The target was an L,D-transpeptidase from Clostridium.

Target sequence: MEHLEAYSQENIDKATARTAPVIEYYKKLNEDTINQFDITSNTNYLVFVNIAEQKTYVYEGSKNDWTLDKTFTCSTGIEGKETPVGIFTVQTRAPWFFSPKYGQGGKYYVQFMGNYLFHSIPFNSDKTTISDPTLGVPASHGCIRLSVEDSKWLYDNVQNGSKIIIY

Starting minibinder sequence: QLGLSPEEIEDILSTTAQFLYRVKAAEEGVDVDDNKEAPIEPEDLPNLEEDDVIVEDENGRLKVRRRIYQ

In silico complex, binder last:
Amino acid sequence: MEHLEAYSQENIDKATARTAPVIEYYKKLNEDTINQFDITSNTNYLVFVNIAEQKTYVYEGSKNDWTLDKTFTCSTGIEGKETPVGIFTVQTRAPWFFSPKYGQGGKYYVQFMGNYLFHSIPFNSDKTTISDPTLGVPASHGCIRLSVEDSKWLYDNVQNGSKIIIY
Amino acid sequence: QLGLSPEEIEDILSTTAQFLYRVKAAEEGVDVDDNKEAPIEPEDLPNLEEDDVIVEDENGRLKVRRRIYQ
Repeated sequence: MEHLEAYSQENIDKATARTAPVIEYYKKLNEDTINQFDITSNTNYLVFVNIAEQKTYVYEGSKNDWTLDKTFTCSTGIEGKETPVGIFTVQTRAPWFFSPKYGQGGKYYVQFMGNYLFHSIPFNSDKTTISDPTLGVPASHGCIRLSVEDSKWLYDNVQNGSKIIIY
Repeated sequence: QLGLSPEEIEDILSTTAQFLYRVKAAEEGVDVDDNKEAPIEPEDLPNLEEDDVIVEDENGRLKVRRRIYQ
């Protein structure tokens, strides 16, 4: 398989450099300022993940009329397996998955890009024994971990197509 | 502040995220379009590859997809 010139390190570096000022722009966003940002979603929900804080914020409403509904403590990817920065949408969901490679599963997953999901803290294959209870610091292989309660809320309430901004 | 419209700001993030994901998939030797789910019967579970992930839907039916970052 040929590696295309488009995937060169130079192009990767250019892409990464373009996001830095945009990340700084979103760092100014909070419940007091969000309605000055002209942000839309395809649904009445809008989700932010602040990687530095390890927090997920769920807003309800519409363009320039967003109200903060939930603040979740989360865990994102560890160094070398970072959760992607960007804008995504809720795609698919399922109540359970299990990865034989890691010997771990998760409840209430919500997909946002390819192999990246929101899901609960990980469990053993029995679906009941917690494998890793860590929240509030980076701990995953790139997915966004939430408490079981918070994962279920996201799963039950935030519809497909809802915008997610990770910064 | 950036001299960009809200739409331009979002476009930068969205296209960059998609690009970097495709780079990662290429580095791992994985086809990005190969992340589809397929039904699987319980008797076939011993035949899964190491990177396969078992997904259980709301009806208790099993599906397989290739890898979740977790």

All structures and outcomes here were computed rather than measured, with each effect judged by comparing modelled interfaces.

The first step combined A17E and R65Y. In the binder's first helix, A17 packed on target F88, while R65, in its second strand, hydrogen-bonded to target N115 and the G114 backbone. Computed binding fell sharply, and the starting design remained the current lead. E17 added contact with target G86, and Y65 bonded to target Y109 and Q111 instead. Losing the arginine's bonds or crowding a charge against F88 could have been responsible.

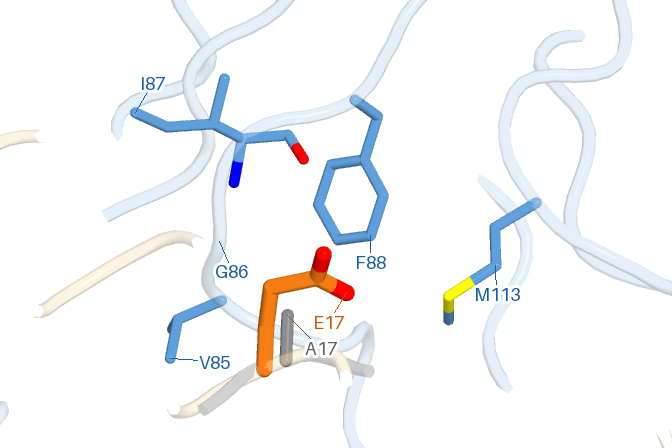
A17E near target G86 and F88, with the old side chain gray, the new one orange and target residues blue. In every panel, a dashed line is a polar contact in that particular model; a bond that most other predictions lack is treated as absent in the text.

Next came two loop replacements, E58M and Y69H. Binder E58 touched target P95 and hydrogen-bonded to Y155, and binder Y69 lay against target N115 and Y116. The pair was predicted to weaken binding and was dropped. H69 kept those neighbors and added target G142 and C143, but M58 lost the Y155 bond, a plausible cost of removing the carboxylate.

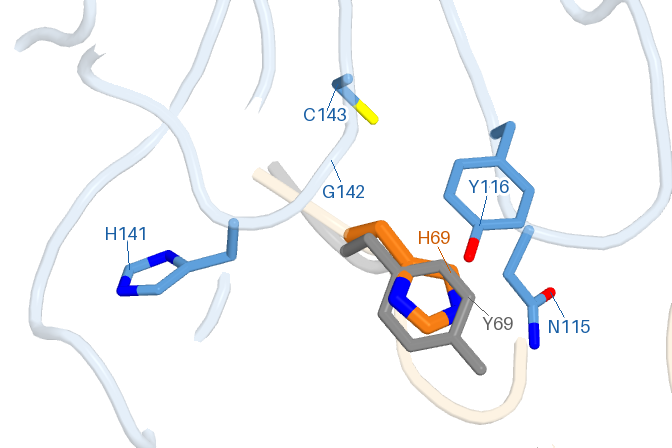
Y69H beside target N115, Y116, G142 and C143.

Step 3 made E10D and A25Q in the helix. Binder E10 touched target I87 and formed a salt bridge with K163, whereas A25 had no steady partner. Computed binding went up, and this design became the current lead. D10 preserved both contacts, Q25 grazed target N115, and binder R67 and Y69 gained contacts with target N115 and H141, respectively. A shorter acid or better seating of the binder's tail may have helped.

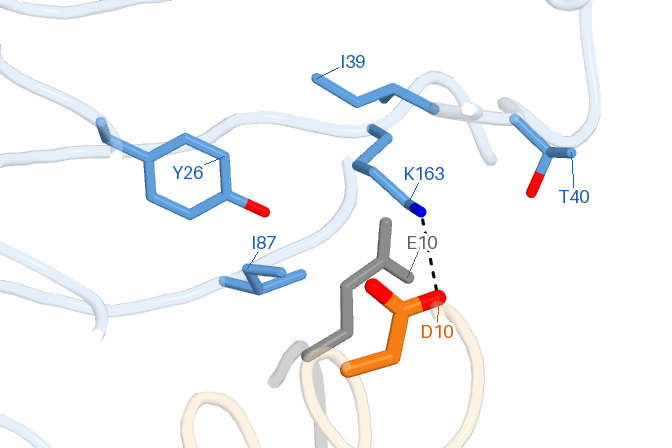
E10D near target I87 and K163.

Step 4 paired Q25N with E56K. Binder Q25 only brushed target N115, but E56, in the first strand, paired backbones with target W96, packed on it and formed a salt bridge with K127. By the model, the variant was far less likely to bind, and it was discarded. No reliable pose emerged, so its contacts were unknown. Repulsion between the new lysine and target K127 was a reasonable suspect, though Q25N could have contributed.

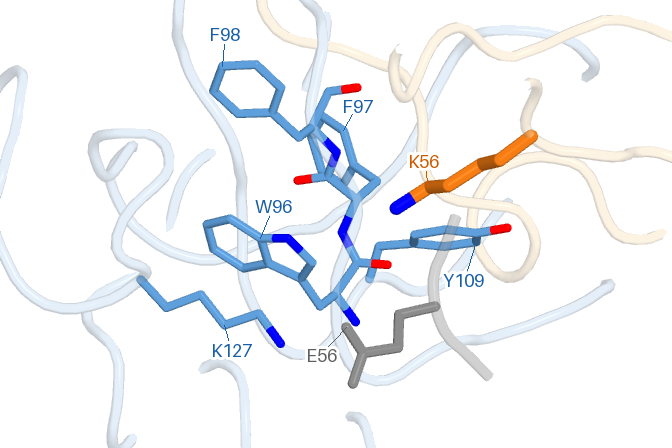
E56K near target W96 and K127, with the variant laid onto the earlier design's pose.

I9V and D57E followed. The binder's helical I9 packed on target V22 and Y26, and its strand residue D57 scarcely reached target P95. Predicted binding was essentially unchanged, so the current lead stayed. V9 and E57 had the same partners as before, suggesting that a smaller branched side chain could still cover this hydrophobic patch.

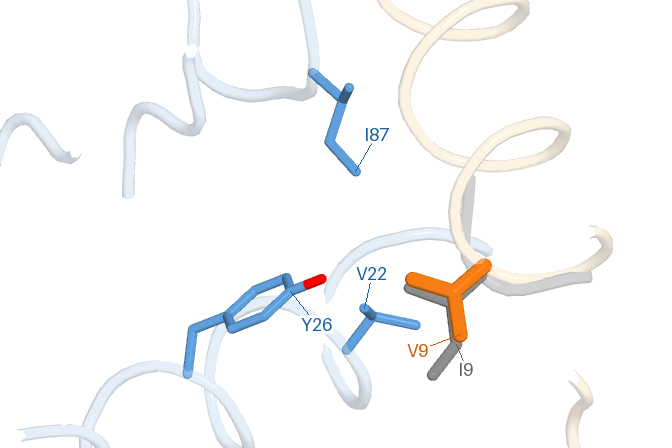
I9V against target V22 and Y26.

Step 6 introduced V32P and Q70P. The binder's loop residue V32 had no regular target contact, while its terminal Q70 packed on target F97 and hydrogen-bonded to S99. These replacements were predicted to strengthen binding and were carried forward into the current lead. P70 nestled against target F97, Y102 and Q104, with backbone bonds to H141 and R145, and binder Y69 gained bonds to target N115 and G142. Proline's rigid ring may have settled the tail among the aromatic residues, although P32, still making no contact, could have acted indirectly.

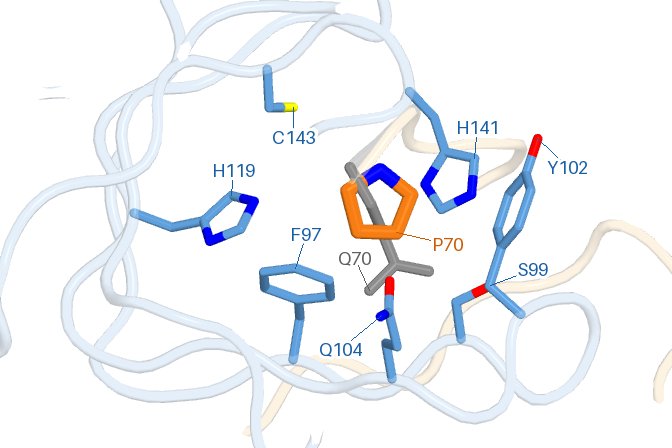
Q70P among target F97, Y102, Q104 and H141.

Step 7 tested Y21W and I68V. From the helix, binder Y21 covered target M113 through Y116 and hydrogen-bonded to N115; in the tail, I68 packed on target F97 and L117. Computed binding hardly moved, and neither replacement was kept. W21 retained most of the packing and a bond to N115, while V68 kept its partners and also touched N115. Similar side chains apparently sufficed at both sites.

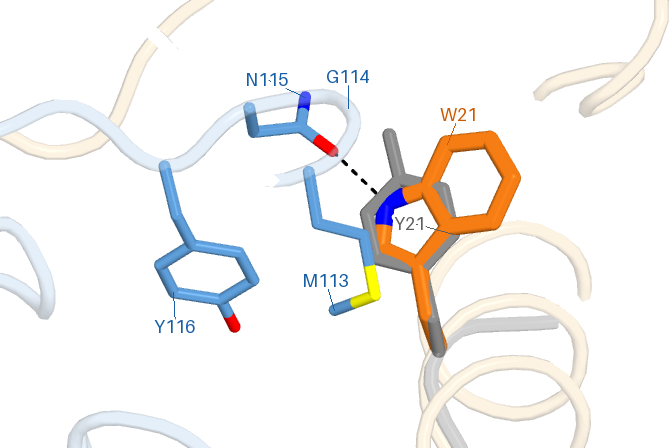
Y21W over target M113, G114, N115 and Y116.

D10E and Y69D came next. Binder D10 formed the salt bridge with target K163. Binder Y69 packed on target N115, Y116 and H141 and made backbone bonds with N115, G142 and C143. The combination was expected to hurt binding and was set aside. E10 kept the bridge and D69 the backbone bonds, but position 69 lost Y116, and binder Y21 lost its bond to the target N115 backbone. Either the lost aromatic packing or the longer acid at position 10 might have mattered.

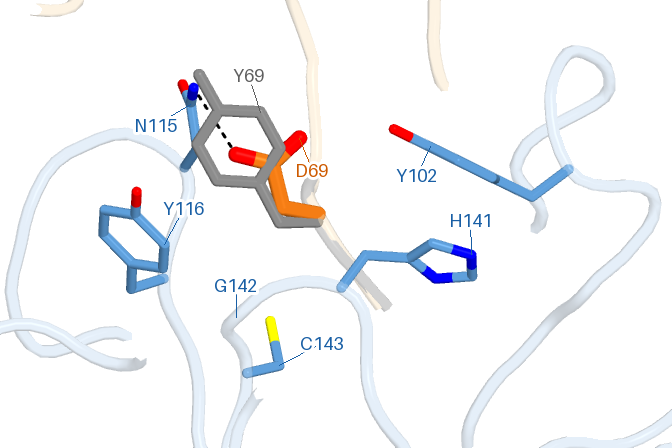
Y69D beside target N115, Y116, H141, G142 and C143.

Step 9 combined N35H and P70L. The binder's loop residue N35 had no steady partner, while P70 sat against target F97, Y102 and Q104. The model gave about the same binding, leaving the current lead in place. H35 made no lasting contact, and L70 kept the packing, although several hydrogen bonds from the tail disappeared. Nonpolar contact at position 70 seemed to matter more than proline itself.

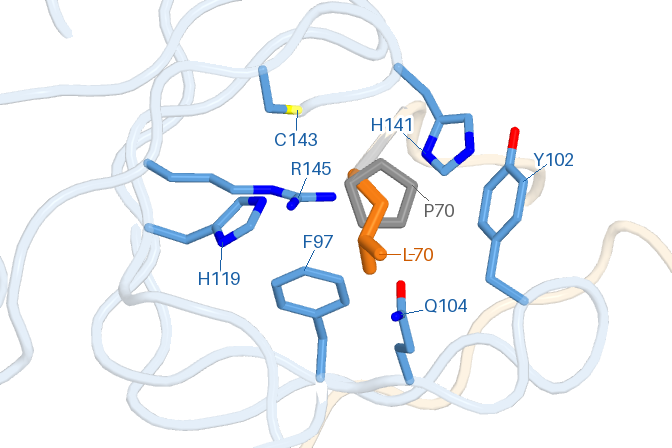
P70L among target F97, Y102, Q104 and H141.

In step 10, Q25N was joined by V53F. In the current lead, binder Q25 hydrogen-bonded to target N115, and the strand residue V53 packed on target F97 and S99. The variant was predicted to bind much more weakly and was rejected. N25 only grazed N115, binder Y69 lost a bond to that same residue, and F53 found no new partners. The ring may have been too bulky beside the paired strands, but Q25N had now appeared in two large predicted losses and remained suspect too.

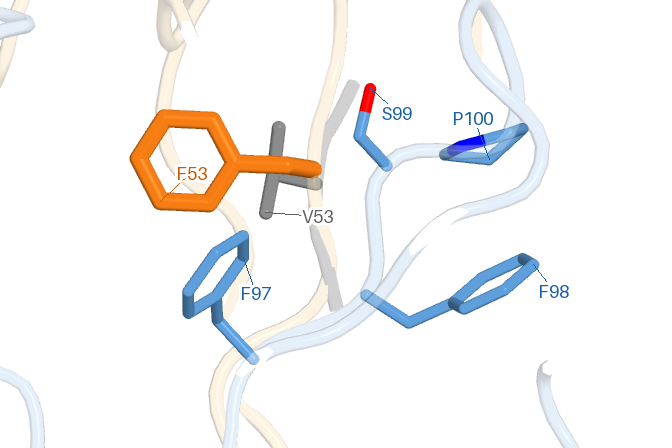
V53F beside target F97 and S99.

Step 11 made Y21H and E50L. Binder Y21 spanned target M113 through Y116, while the loop residue E50 lightly touched target K101. Computed binding went down, and the current lead was retained. L50 packed on K101, but H21 reached only M113 and Y116 and made no bonds to N115. Given the tolerance for tryptophan, histidine was perhaps too small, though removing an acid near K101 may also have cost something.

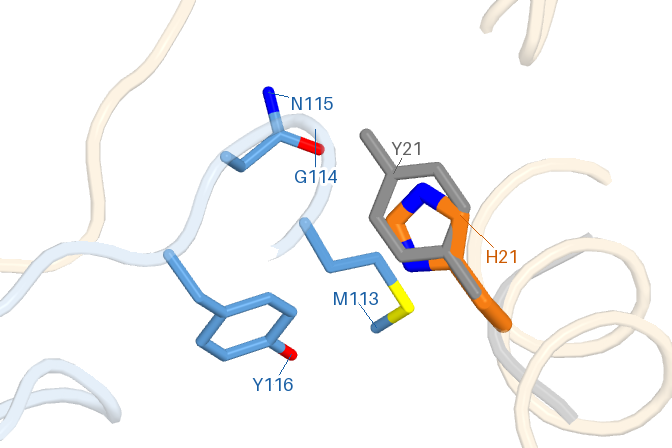
Y21H near target M113, N115 and Y116.

Step 12 paired Q25A with Y69D. Binder Q25 bonded to target N115, and Y69 lay on target N115, Y116 and H141 with its backbone anchored. No real change in binding was predicted, and the pair was not adopted. A25 lost target contact, while D69 kept the backbone bonds and gained a hydrogen bond to target Y102. Neither the glutamine's bond nor the tyrosine's ring therefore seemed essential. This pointed toward D10E in step 8, without proving it, since D69 had not reached Y102 there.

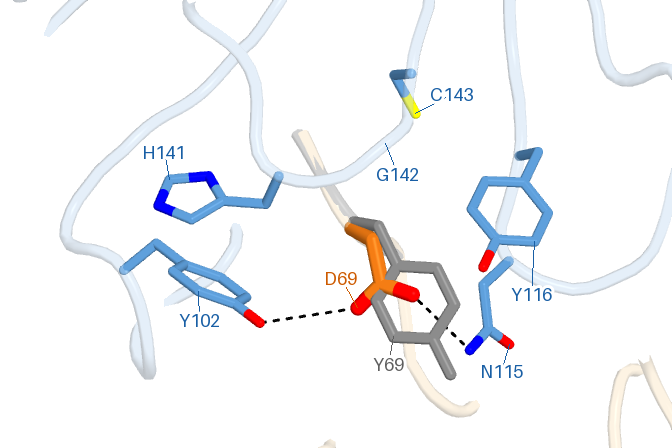
Y69D near target Y102, N115, H141 and C143.

K24F and E37P followed. The binder's helical K24 just reached target Y116, and its loop residue E37 hydrogen-bonded to target Y109. Computed binding held level, so the current lead stood. F24 and P37 only skimmed those same partners, suggesting that the added ring found little to pack on and the Y109 bond was dispensable.

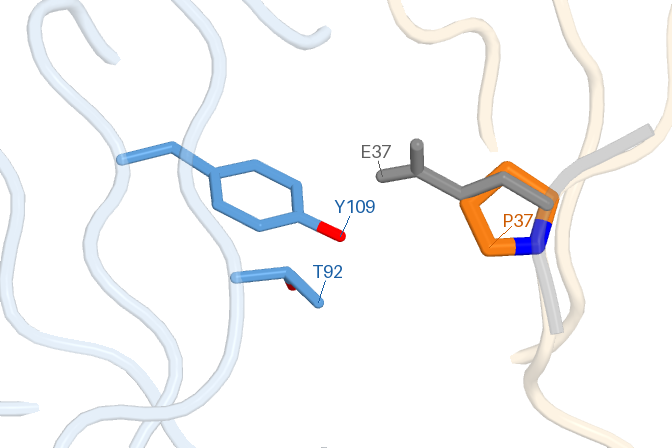
E37P near target T92 and Y109.

Step 14 brought V23W and R65Q. Binder V23 packed from the helix onto target Y7 and I12, while R65 bonded to the target G114 backbone. A large drop in binding was predicted, and both were discarded. W23 lost Y7, and Q65 bonded to target Y109 instead of G114. As in step 1, losing arginine's reach to G114 accompanied a steep decline, though the bulky tryptophan could have shared the blame.

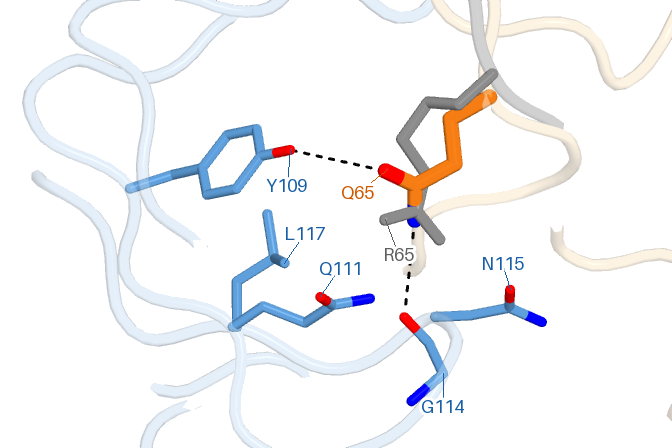
R65Q near target Y109, G114 and N115.

Step 15 made L13G and F19Y in the helix. Binder L13 packed on target T19, V22, Y26, G86 and I87, and binder F19 on target Y7, N11, I12 and A15. The variant was about as likely to bind, by the model, and was not carried forward. G13 had only glancing contacts, while Y19 left target I12 and bonded to the A6 backbone. That bond may have offered some compensation, but the contacts did not explain why losing leucine cost so little.

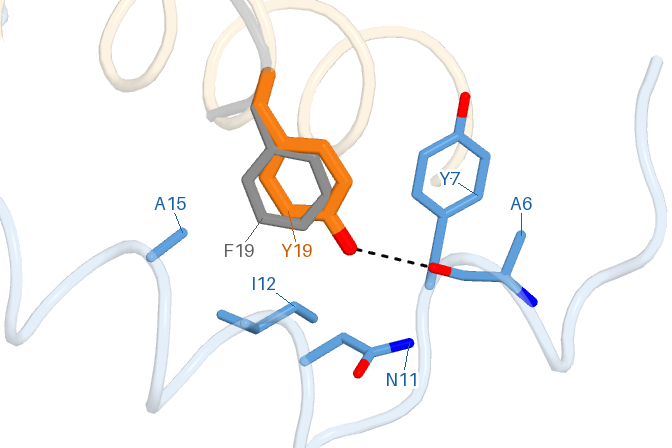
F19Y among target A6, Y7, N11, I12 and A15.

Step 16 combined the helix neighbors R22L and V23I. Both original binder residues packed on target Y7, and V23 also touched target I12. These replacements were expected to hurt binding, and the current lead stayed. L22, I23 and binder F19 all lost contact with Y7. As with V23W, a larger residue at position 23 may have displaced that ring, or arginine's long side chain may have been missed.

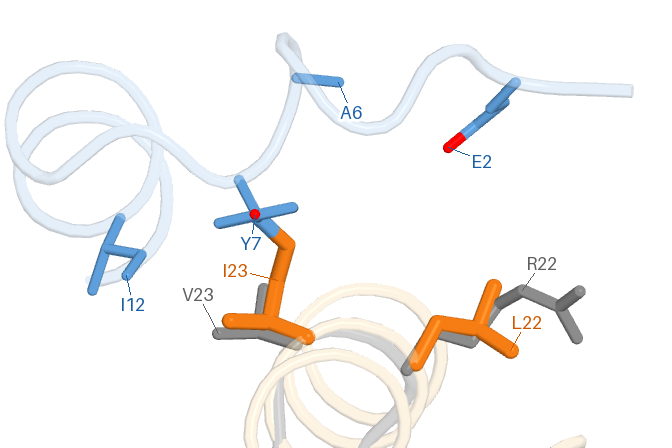
R22L and V23I near target Y7 and I12.

Step 17 tested I12Q and I54F. The binder's helical I12 packed on target R18 and T19, and its strand residue I54 paired backbones with target F98. Predicted binding weakened, so neither was kept. Q12 bonded to the R18 backbone but lost T19, while F54 kept the pairing and added target P100. Lost nonpolar packing or excess bulk on the strand may have outweighed the new contacts.

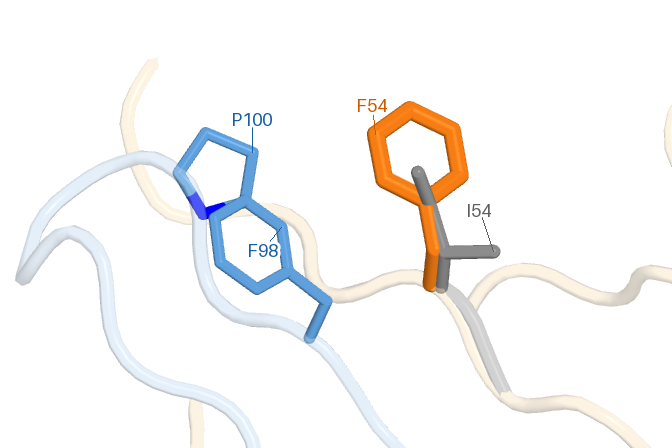
I54F beside target F98 and P100.

The best design overall came from step 6 and carried E10D, A25Q, V32P and Q70P. Its interface was modelled with confidence, and it was predicted to bind far more tightly than the starting design.

Final sequence: QLGLSPEEIDDILSTTAQFLYRVKQAEEGVDPDDNKEAPIEPEDLPNLEEDDVIVEDENGRLKVRRRIYP

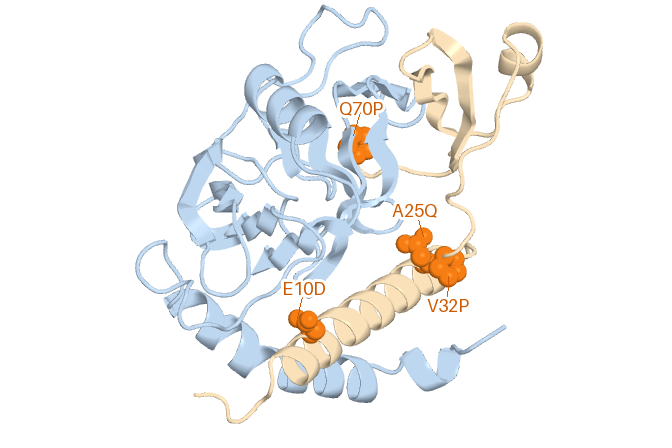
The final complex, with the target pale blue, the binder pale orange and side chains that differ from the start as orange spheres.

Because replacements always came in pairs, individual preferences remained inferences. Along the binder's helix, the predictions favored an acid at position 10, probably aspartate, facing target K163, and nonpolar side chains at 9 and 12 against the target helix spanning R18 to Y26. They also favored a large aromatic at 21 over target M113 to Y116, and arginine at 22 with valine at 23 against target Y7. Along the strands, they favored backbone pairing with target W96 and F98, modest branched residues at 53 and 54, glutamate at 56 and 58 facing target K127 and Y155, and arginine at 65 reaching target G114. In the tail, they favored backbone bonds to target N115 and H141 to C143, with proline or leucine at 70 beside target F97 and Y102. The changes to avoid, by the model, were a positive charge at 56, loss of R65, added bulk at 23 or 53, and possibly glutamate at 17 or asparagine at 25.